Researcher: Which surface of the target does this nanobody cover?

The target, a DUF2750 domain-containing protein from Paenibacillaceae: MNKKEFEAVIKLPANVRYEYFIKKVADYEEVWGLYDNGWAVTSDPNGDLLLPFWPKKEFAEACAIEEWKNYNAESIDLSGFIEEFLPQLKKDGIKPSIFFNNDDSAVLEVNTLIEDIETEFEKY

The starting nanobody: QLQLVESGGGLVQAGGSMRLSCAASGSISYFRMGWHRQAPGKQRELVAAIDLGSTEYDDSVKGRFTISRDNTKNTVYLQMNSLKVEDTAVYYCARLSIVSNEADYWGQGTQVTVSS

The predicted pose of the binder on its target:
Amino acid sequence: MNKKEFEAVIKLPANVRYEYFIKKVADYEEVWGLYDNGWAVTSDPNGDLLLPFWPKKEFAEACAIEEWKNYNAESIDLSGFIEEFLPQLKKDGIKPSIFFNNDDSAVLEVNTLIEDIETEFEKY
Amino acid sequence: QLQLVESGGGLVQAGGSMRLSCAASGSISYFRMGWHRQAPGKQRELVAAIDLGSTEYDDSVKGRFTISRDNTKNTVYLQMNSLKVEDTAVYYCARLSIVSNEADYWGQGTQVTVSS
Repeated sequence: MNKKEFEAVIKLPANVRYEYFIKKVADYEEVWGLYDNGWAVTSDPNGDLLLPFWPKKEFAEACAIEEWKNYNAESIDLSGFIEEFLPQLKKDGIKPSIFFNNDDSAVLEVNTLIEDIETEFEKY
Repeated sequence: QLQLVESGGGLVQAGGSMRLSCAASGSISYFRMGWHRQAPGKQRELVAAIDLGSTEYDDSVKGRFTISRDNTKNTVYLQMNSLKVEDTAVYYCARLSIVSNEADYWGQGTQVTVSS
């Protein structure tokens, strides 16, 4: 991905970046997170735990700054993400935070995320 | 629902070795896995944990126990060397929370008895 394309995508509104995420994850069948002796987790103002996911490695790496400076981008295959990882997030009370861009993200329920990915995957 | 089944426990003499296995019914690849133990009259305690890139051990077992896993078999192992009588306990496999060493799933346990 060239720099101009990268910069255009990260400036899109969170709901549009969410749609981009769904399409890319269904296409490439992998999801990216940040990892350093555990997956990167943050809190919203209410104290709810959020775990960020990105559609591509370079988008995750662009967020490895400040408190996440020493984190590395690590991939999760799509089947493991849907079948094991997301159900575990729900059990742990952690909400997925989709395509954080150092400003905002799309935060949603695990079941909604699974449904949207499965619906997109059916198009292939 | 994920099921964890421990095996490999039994009776062993002090100074001996034993390997425990934990078979998972689902993928463990992206999760922290742990071995816990509960000695008679004591609370269950974390003995060893393994994640994507590192291992963690209780001080009482460092250098003697080794946790490992085979993600293609969905199996976690605990190699126990130089066993002591105080290692006598029921050993439990666990799949741990993403944010803590608390277990989200437990096995039923396997007894390890170390005789002098």

Modeller: It covers a face where strands carrying Y35, W39 and D77 meet a helical stretch carrying E84, F85, Q88 and D92. Numbering is sequential along each chain, not an antibody scheme. All structures and binding outcomes here are computed predictions, not measurements.

Researcher: What does S27Y do in the binder's CDR1?

Modeller: The modelled interaction holds level, and the starting design remains the parent, the best so far. Tyrosine gives up a backbone hydrogen bond to target E84 but still lies against it and reaches S79 and G80, perhaps an even trade.

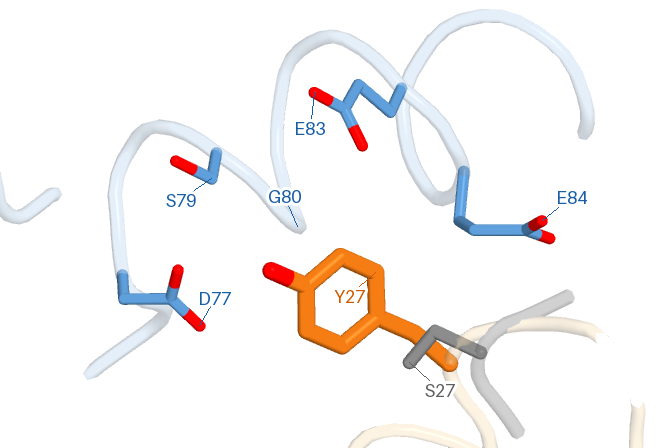
S27Y beside target S79, G80 and E84, with the old side chain gray, the new one orange and target residues blue. These views use one predicted model apiece and draw its polar contacts as dashes; only those that persist from model to model count as bonds in the text.

Researcher: And G53Q in CDR2 with E102V in CDR3?

Modeller: The modelled interaction gets stronger, making this candidate the parent. Where glycine had no steady contact, glutamine rests on target Y35 and hydrogen-bonds to the N37 backbone. Binder position 102 has no lasting partner either way. That points to the glutamine, though this pair alone cannot separate the edits.

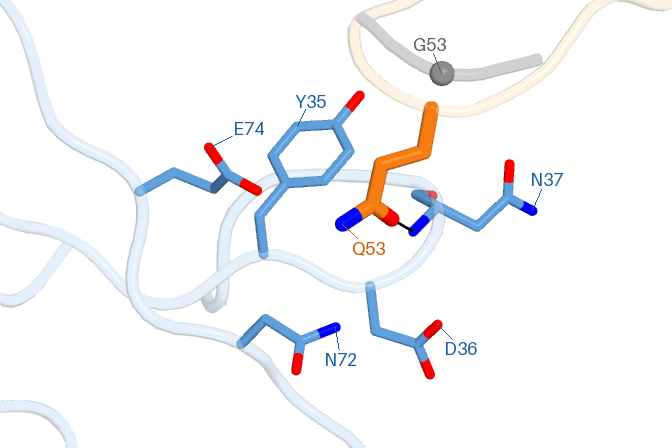
G53Q with target Y35, N37 and E74.

Researcher: What about S97I in CDR3?

Modeller: It makes the modelled interaction much weaker and is dropped. Serine only grazes target D92, and isoleucine finds no stable contact. The pose shifts: binder R95 gains a salt bridge to target D92, but binder F31 and L52 lose target E84 and E74, respectively. The branched side chain may not fit the original arrangement.

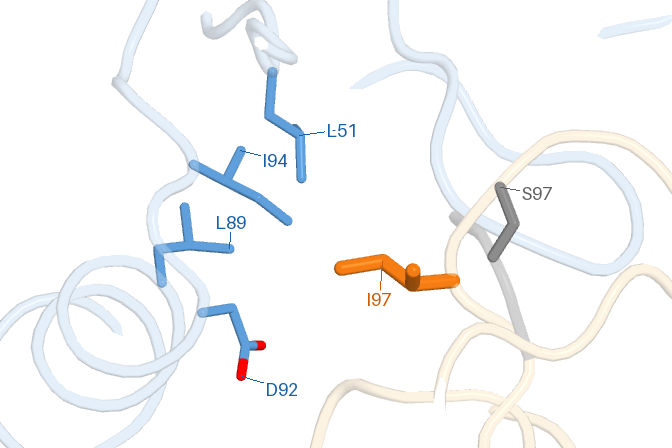
S97I near target D92 and I94, with the old binder laid onto the new pose.

Researcher: How does D51L fare in CDR2?

Modeller: The predicted interaction weakens, so aspartate stays. Leucine touches target Y35 and G38, but a backbone hydrogen bond to Y35 replaces the side-chain one. A carboxylate probably suits that tyrosine better than extra nonpolar surface does.

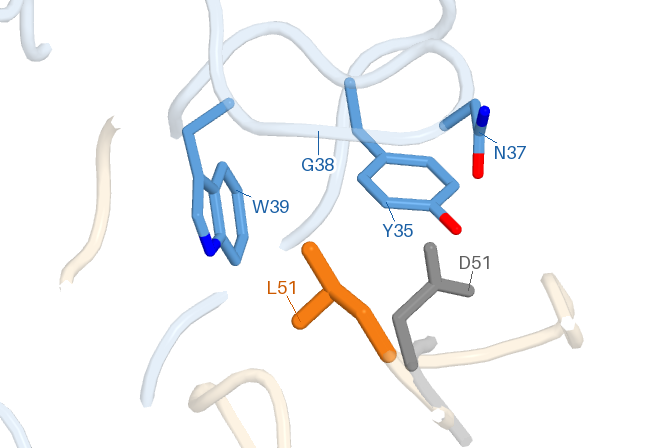
D51L with target Y35 and G38.

Researcher: What happens with the reversion Q53G?

Modeller: A weaker modelled interaction results, and glutamine is kept. Glycine loses the contacts with target Y35 and the N37 backbone. Since binder V102 is still present, this isolates a contribution from Q53, whose long polar side chain can both cover a ring and hydrogen-bond.

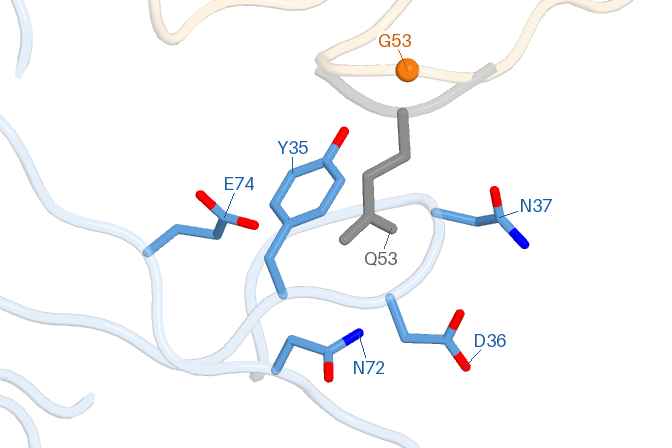
Q53G with target Y35 and N37.

Researcher: Suppose each loop takes an edit: Y30W, S54T and S97H?

Modeller: The modelled interaction gets far weaker, and the parent stands. Tryptophan keeps target W39 and I76 but loses F85 and tyrosine's hydrogen bonds to D77. Threonine drops a bond to target N37, while histidine gains one to D92. The lost polar contacts may outweigh the gain, but no single edit can be blamed.

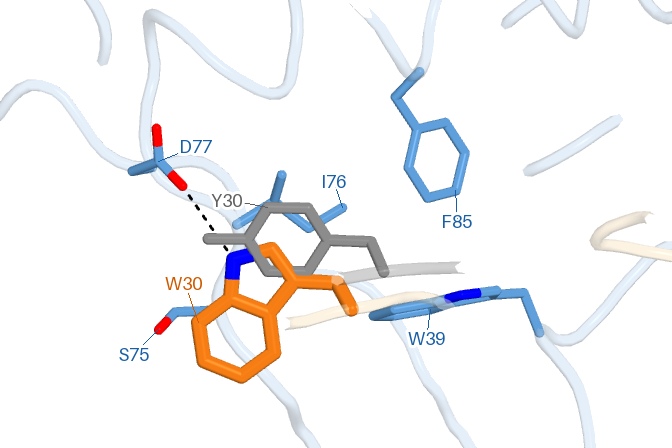
Y30W among target W39, I76, D77 and F85.

Researcher: And Y105A, at the end of CDR3?

Modeller: That weakens the modelled interaction and is not kept. Tyrosine only brushes target Q88 and K91, and alanine reaches neither. Such light contacts do not fully explain the loss.

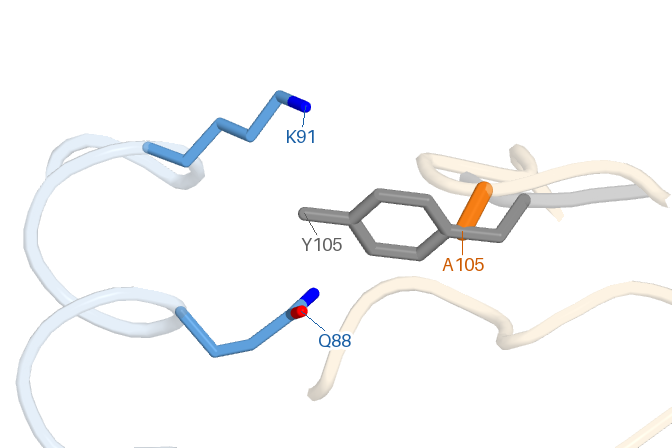
Y105A near target Q88 and K91.

Researcher: What of E56D in CDR2 with V99D in CDR3?

Modeller: Predicted binding is weaker, so neither carries forward. Binder position 56 loses a faint contact with target N37. At 99, a nonpolar contact with target I94 gives way to a negative charge near D92. Repulsion is a plausible cause, though the edits come together.

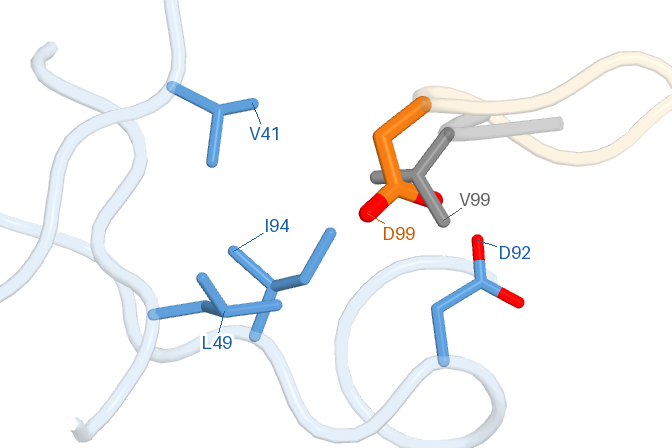
V99D near target V41, D92 and I94.

Researcher: What does Y30G do in CDR1?

Modeller: The modelled interaction gets much stronger, and this becomes the parent. Glycine keeps the backbone hydrogen bond to target W39 while shedding tyrosine's contacts with I76, D77 and F85. Neighbouring binder S29 now bonds to target D77. A more flexible loop may settle better, but the contacts alone do not explain so large a gain.

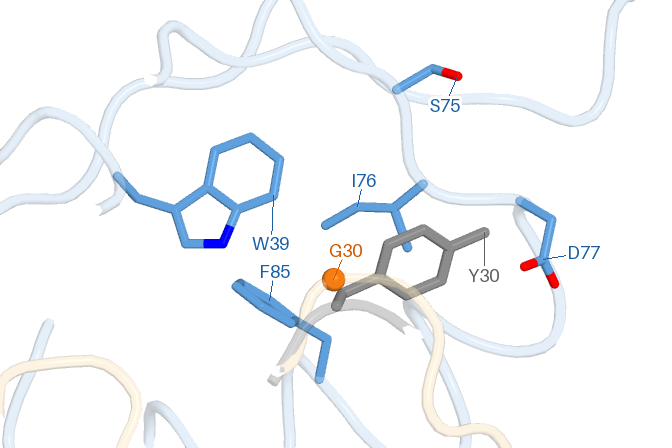
Y30G with target W39, I76, D77 and F85.

Researcher: And next door, F31Y?

Modeller: Phenylalanine stays, because the modelled interaction is far weaker with tyrosine. The original ring lies against target E84, F85 and Q88. Tyrosine bonds to the E84 backbone but nestles only against F85, and binder S27 loses its contact with target E84. Accommodating the hydroxyl seems to unseat the ring.

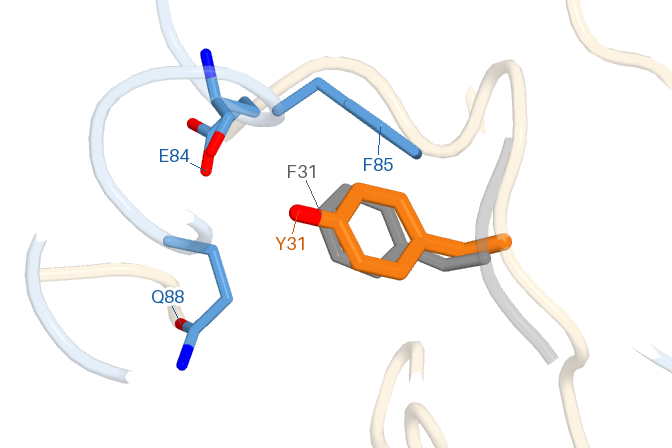
F31Y against target E84, F85 and Q88.

Researcher: How does Y105A fare on this parent?

Modeller: Again the modelled interaction gets weaker, and tyrosine is retained. Here it hydrogen-bonds to target K91, which alanine cannot do. CDR1 contacts also change, suggesting an effect beyond that bond.

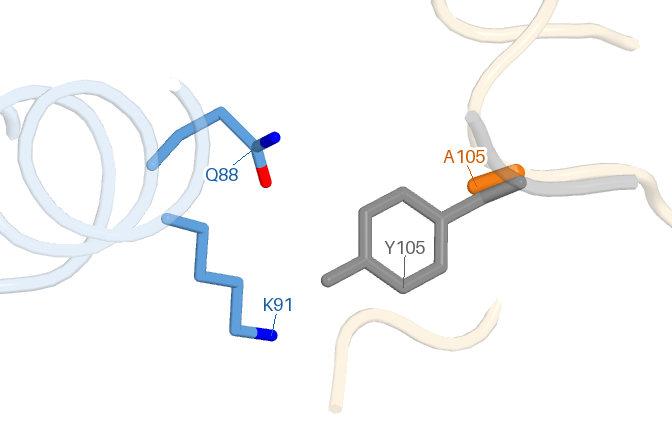
Y105A beside target Q88 and K91.

Researcher: What about L96Y, V99L and D104S together in CDR3?

Modeller: They strengthen the modelled interaction, giving a new parent. Leucine reaches target V41 and I94, where valine only skimmed I94. Serine keeps the hydrogen bond to target Q88 without placing a negative charge near D92. Binder position 96 has no steady contact before or after, while binder I98 gains target I94 and a backbone bond to D92. Closer packing and less repulsion may both help, but the credit cannot be divided.

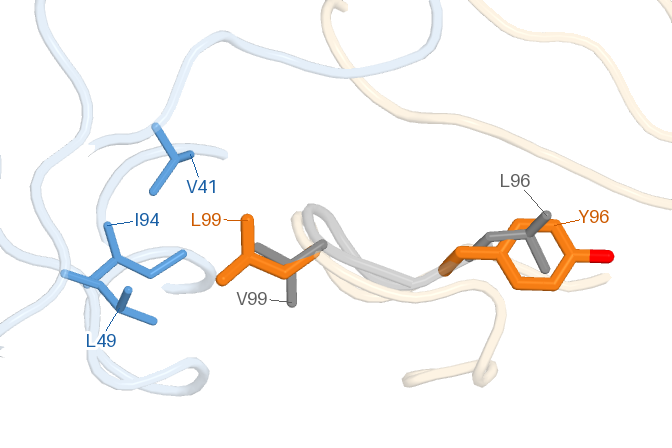
V99L and L96Y with target V41, L49 and I94.

Researcher: And L52F in CDR2 with L99Y?

Modeller: The computed interaction comes out weaker, so both leucines stay. Phenylalanine meets the same target residues, Y35, W39 and E74, and tyrosine adds L49 to V41 and I94. However, binder Q53 loses its bond to target E74, and binder I98 loses target I94. The larger rings may crowd their neighbours.

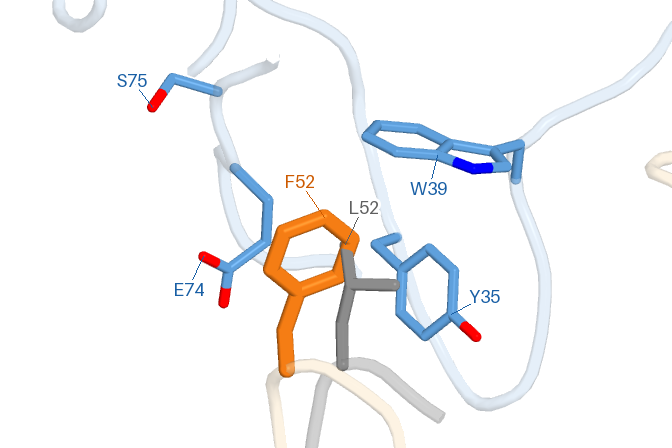
L52F with target Y35, W39 and E74.

Researcher: What does S29R change?

Modeller: Predicted strength is about the same, and the parent is unchanged. Arginine swaps the bond to target D77 for hydrogen bonds to S75 and contact with I76, while binder Q53 loses its bond to target E74. The gains and losses apparently cancel.

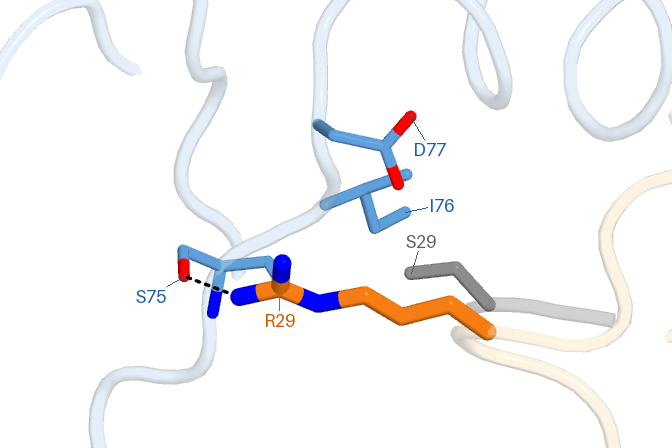
S29R along target S75, I76 and D77.

Researcher: How about S29I, I98N and L99H?

Modeller: The modelled interaction becomes far weaker, and the candidate is discarded. No reliable pose emerges, so its contacts are unknown. In the parent, S29 bonds to target D77, I98 sits among target F85, Q88, L89 and I94, and L99 covers target V41 and I94. Polar replacements probably suit that largely nonpolar patch poorly, though no edit is isolated.

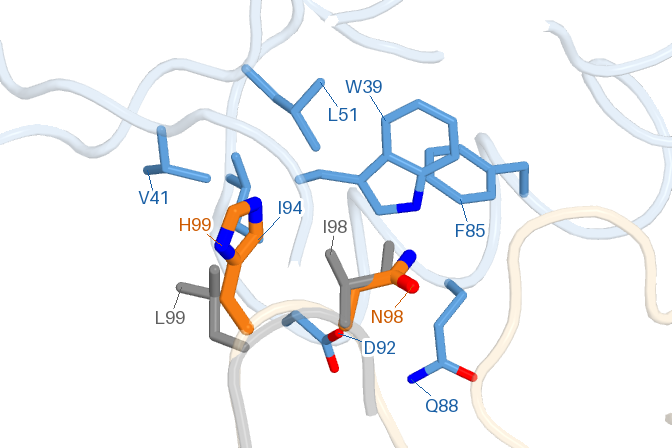
I98N and L99H near target V41, F85 and I94, with the variant laid onto the parent's pose.

Researcher: And D51L with I98W?

Modeller: This pair also leaves the predicted interaction much weaker, with no trustworthy placement, and is dropped. D51L, which removes the carboxylate bonded to target Y35, was already unfavorable alone. Tryptophan may be too bulky for isoleucine's place beside target F85 and L89, but its share is uncertain.

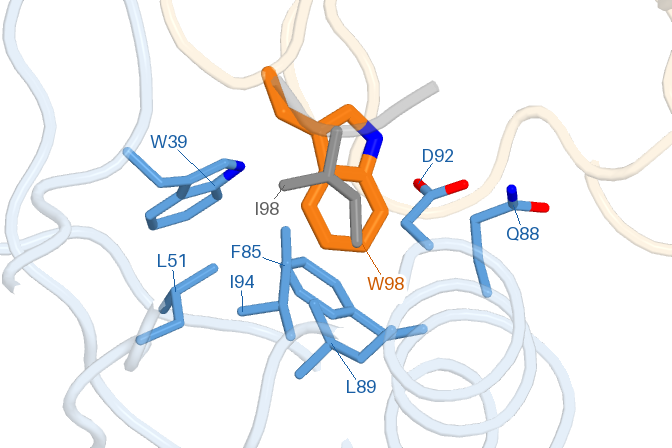
I98W with target F85, Q88, L89 and I94.

Researcher: What happens with S27I?

Modeller: The modelled interaction weakens sharply, so serine stays. Isoleucine touches target S79 and G80 but leaves E84, and binder S29 loses its bond to target D77. The tolerated tyrosine kept E84 on an earlier parent, so that contact may matter more than size.

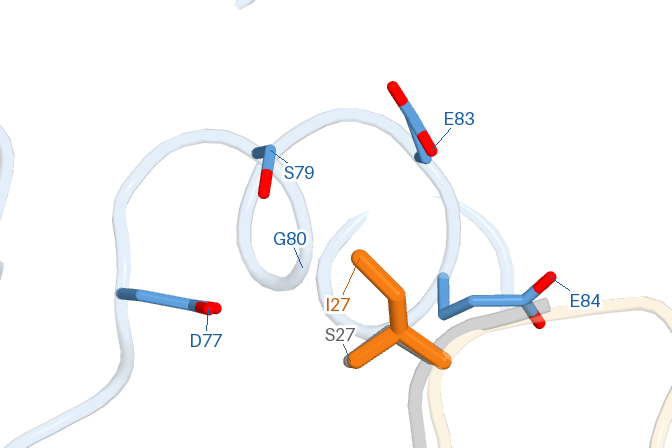
S27I beside target S79, G80 and E84.

Researcher: And S27N, G30V and F31K, all in CDR1?

Modeller: A far weaker modelled interaction leaves the parent in place. The pose is too uncertain to read. Lysine removes the ring that lay on target E84, F85 and Q88, valine may restrict the backbone bonded to W39, and asparagine may disturb the E84 contact. Any of these could contribute.

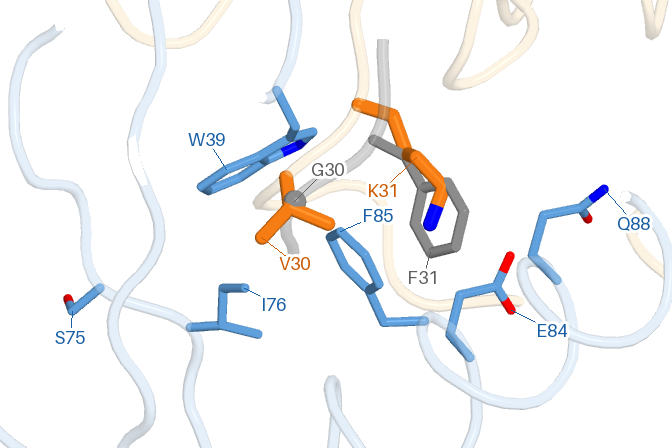
G30V and F31K with target W39, E84, F85 and Q88.

Researcher: What about S29G with G30Y?

Modeller: The modelled interaction is essentially unchanged, and the parent stays. Binder position 29 loses its bond to target D77, while tyrosine bonds to D77 and regains I76 and F85. Tyrosine is therefore tolerated in this setting, and positions 29 and 30 may be alternative routes to the same target strand.

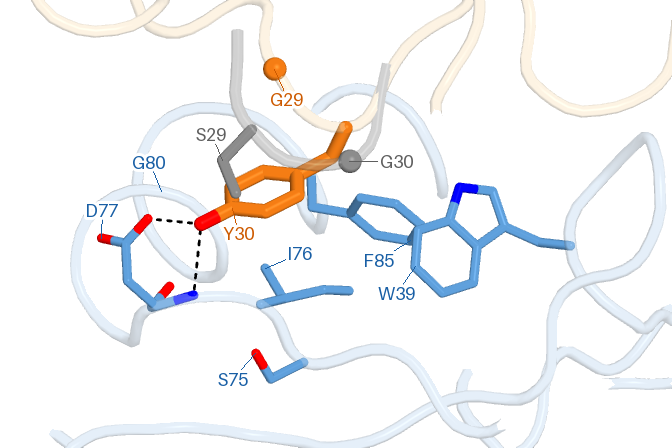
G30Y and S29G with target W39, I76, D77 and F85.

Researcher: Which design is best overall?

Modeller: The one carrying Y30G, G53Q, L96Y, V99L, E102V and D104S, whose modelled interaction is far stronger than the starting nanobody's.

Its sequence: QLQLVESGGGLVQAGGSMRLSCAASGSISGFRMGWHRQAPGKQRELVAAIDLQSTEYDDSVKGRFTISRDNTKNTVYLQMNSLKVEDTAVYYCARYSILSNVASYWGQGTQVTVSS

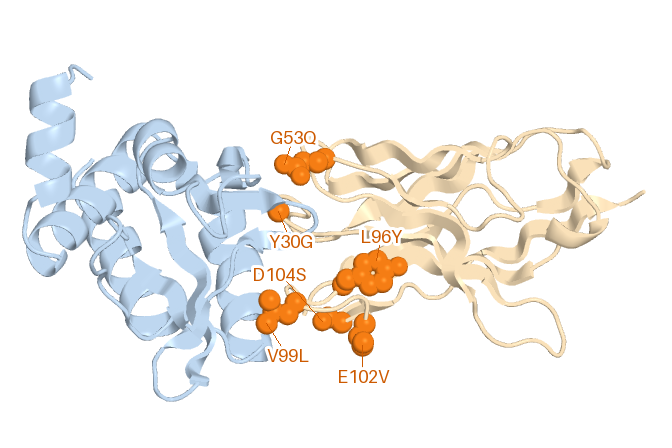
The final complex, with the target pale blue, the binder pale orange and side chains that differ from the start as orange spheres.

Researcher: So what does this target want from a binder?

Modeller: The predictions favor a nonpolar centre of well-fitted side chains: binder F31 against target E84, F85 and Q88, binder I98 and L99 over the patch around target I94, and binder L52 on target Y35 and W39. Around it they favor polar partners: binder D51 and Q53 at target Y35, binder R95 in a salt bridge with target E84, and uncharged binder S104 at target Q88.

In CDR1, they favor keeping position 27 against target E84 and using glycine at 30, whose backbone bonds to target W39, although tyrosine does about as well beside glycine at 29. Binder S97 and Y105 are worth keeping despite their sparse contacts.

They disfavor a hydroxyl on the ring at binder position 31, isoleucine at 27 or 97, and leucine at 51. Less certainly, because those edits come in groups, they disfavor negative charge near target D92, polar residues at binder positions 98 and 99, and large rings at 52, 98 or 99.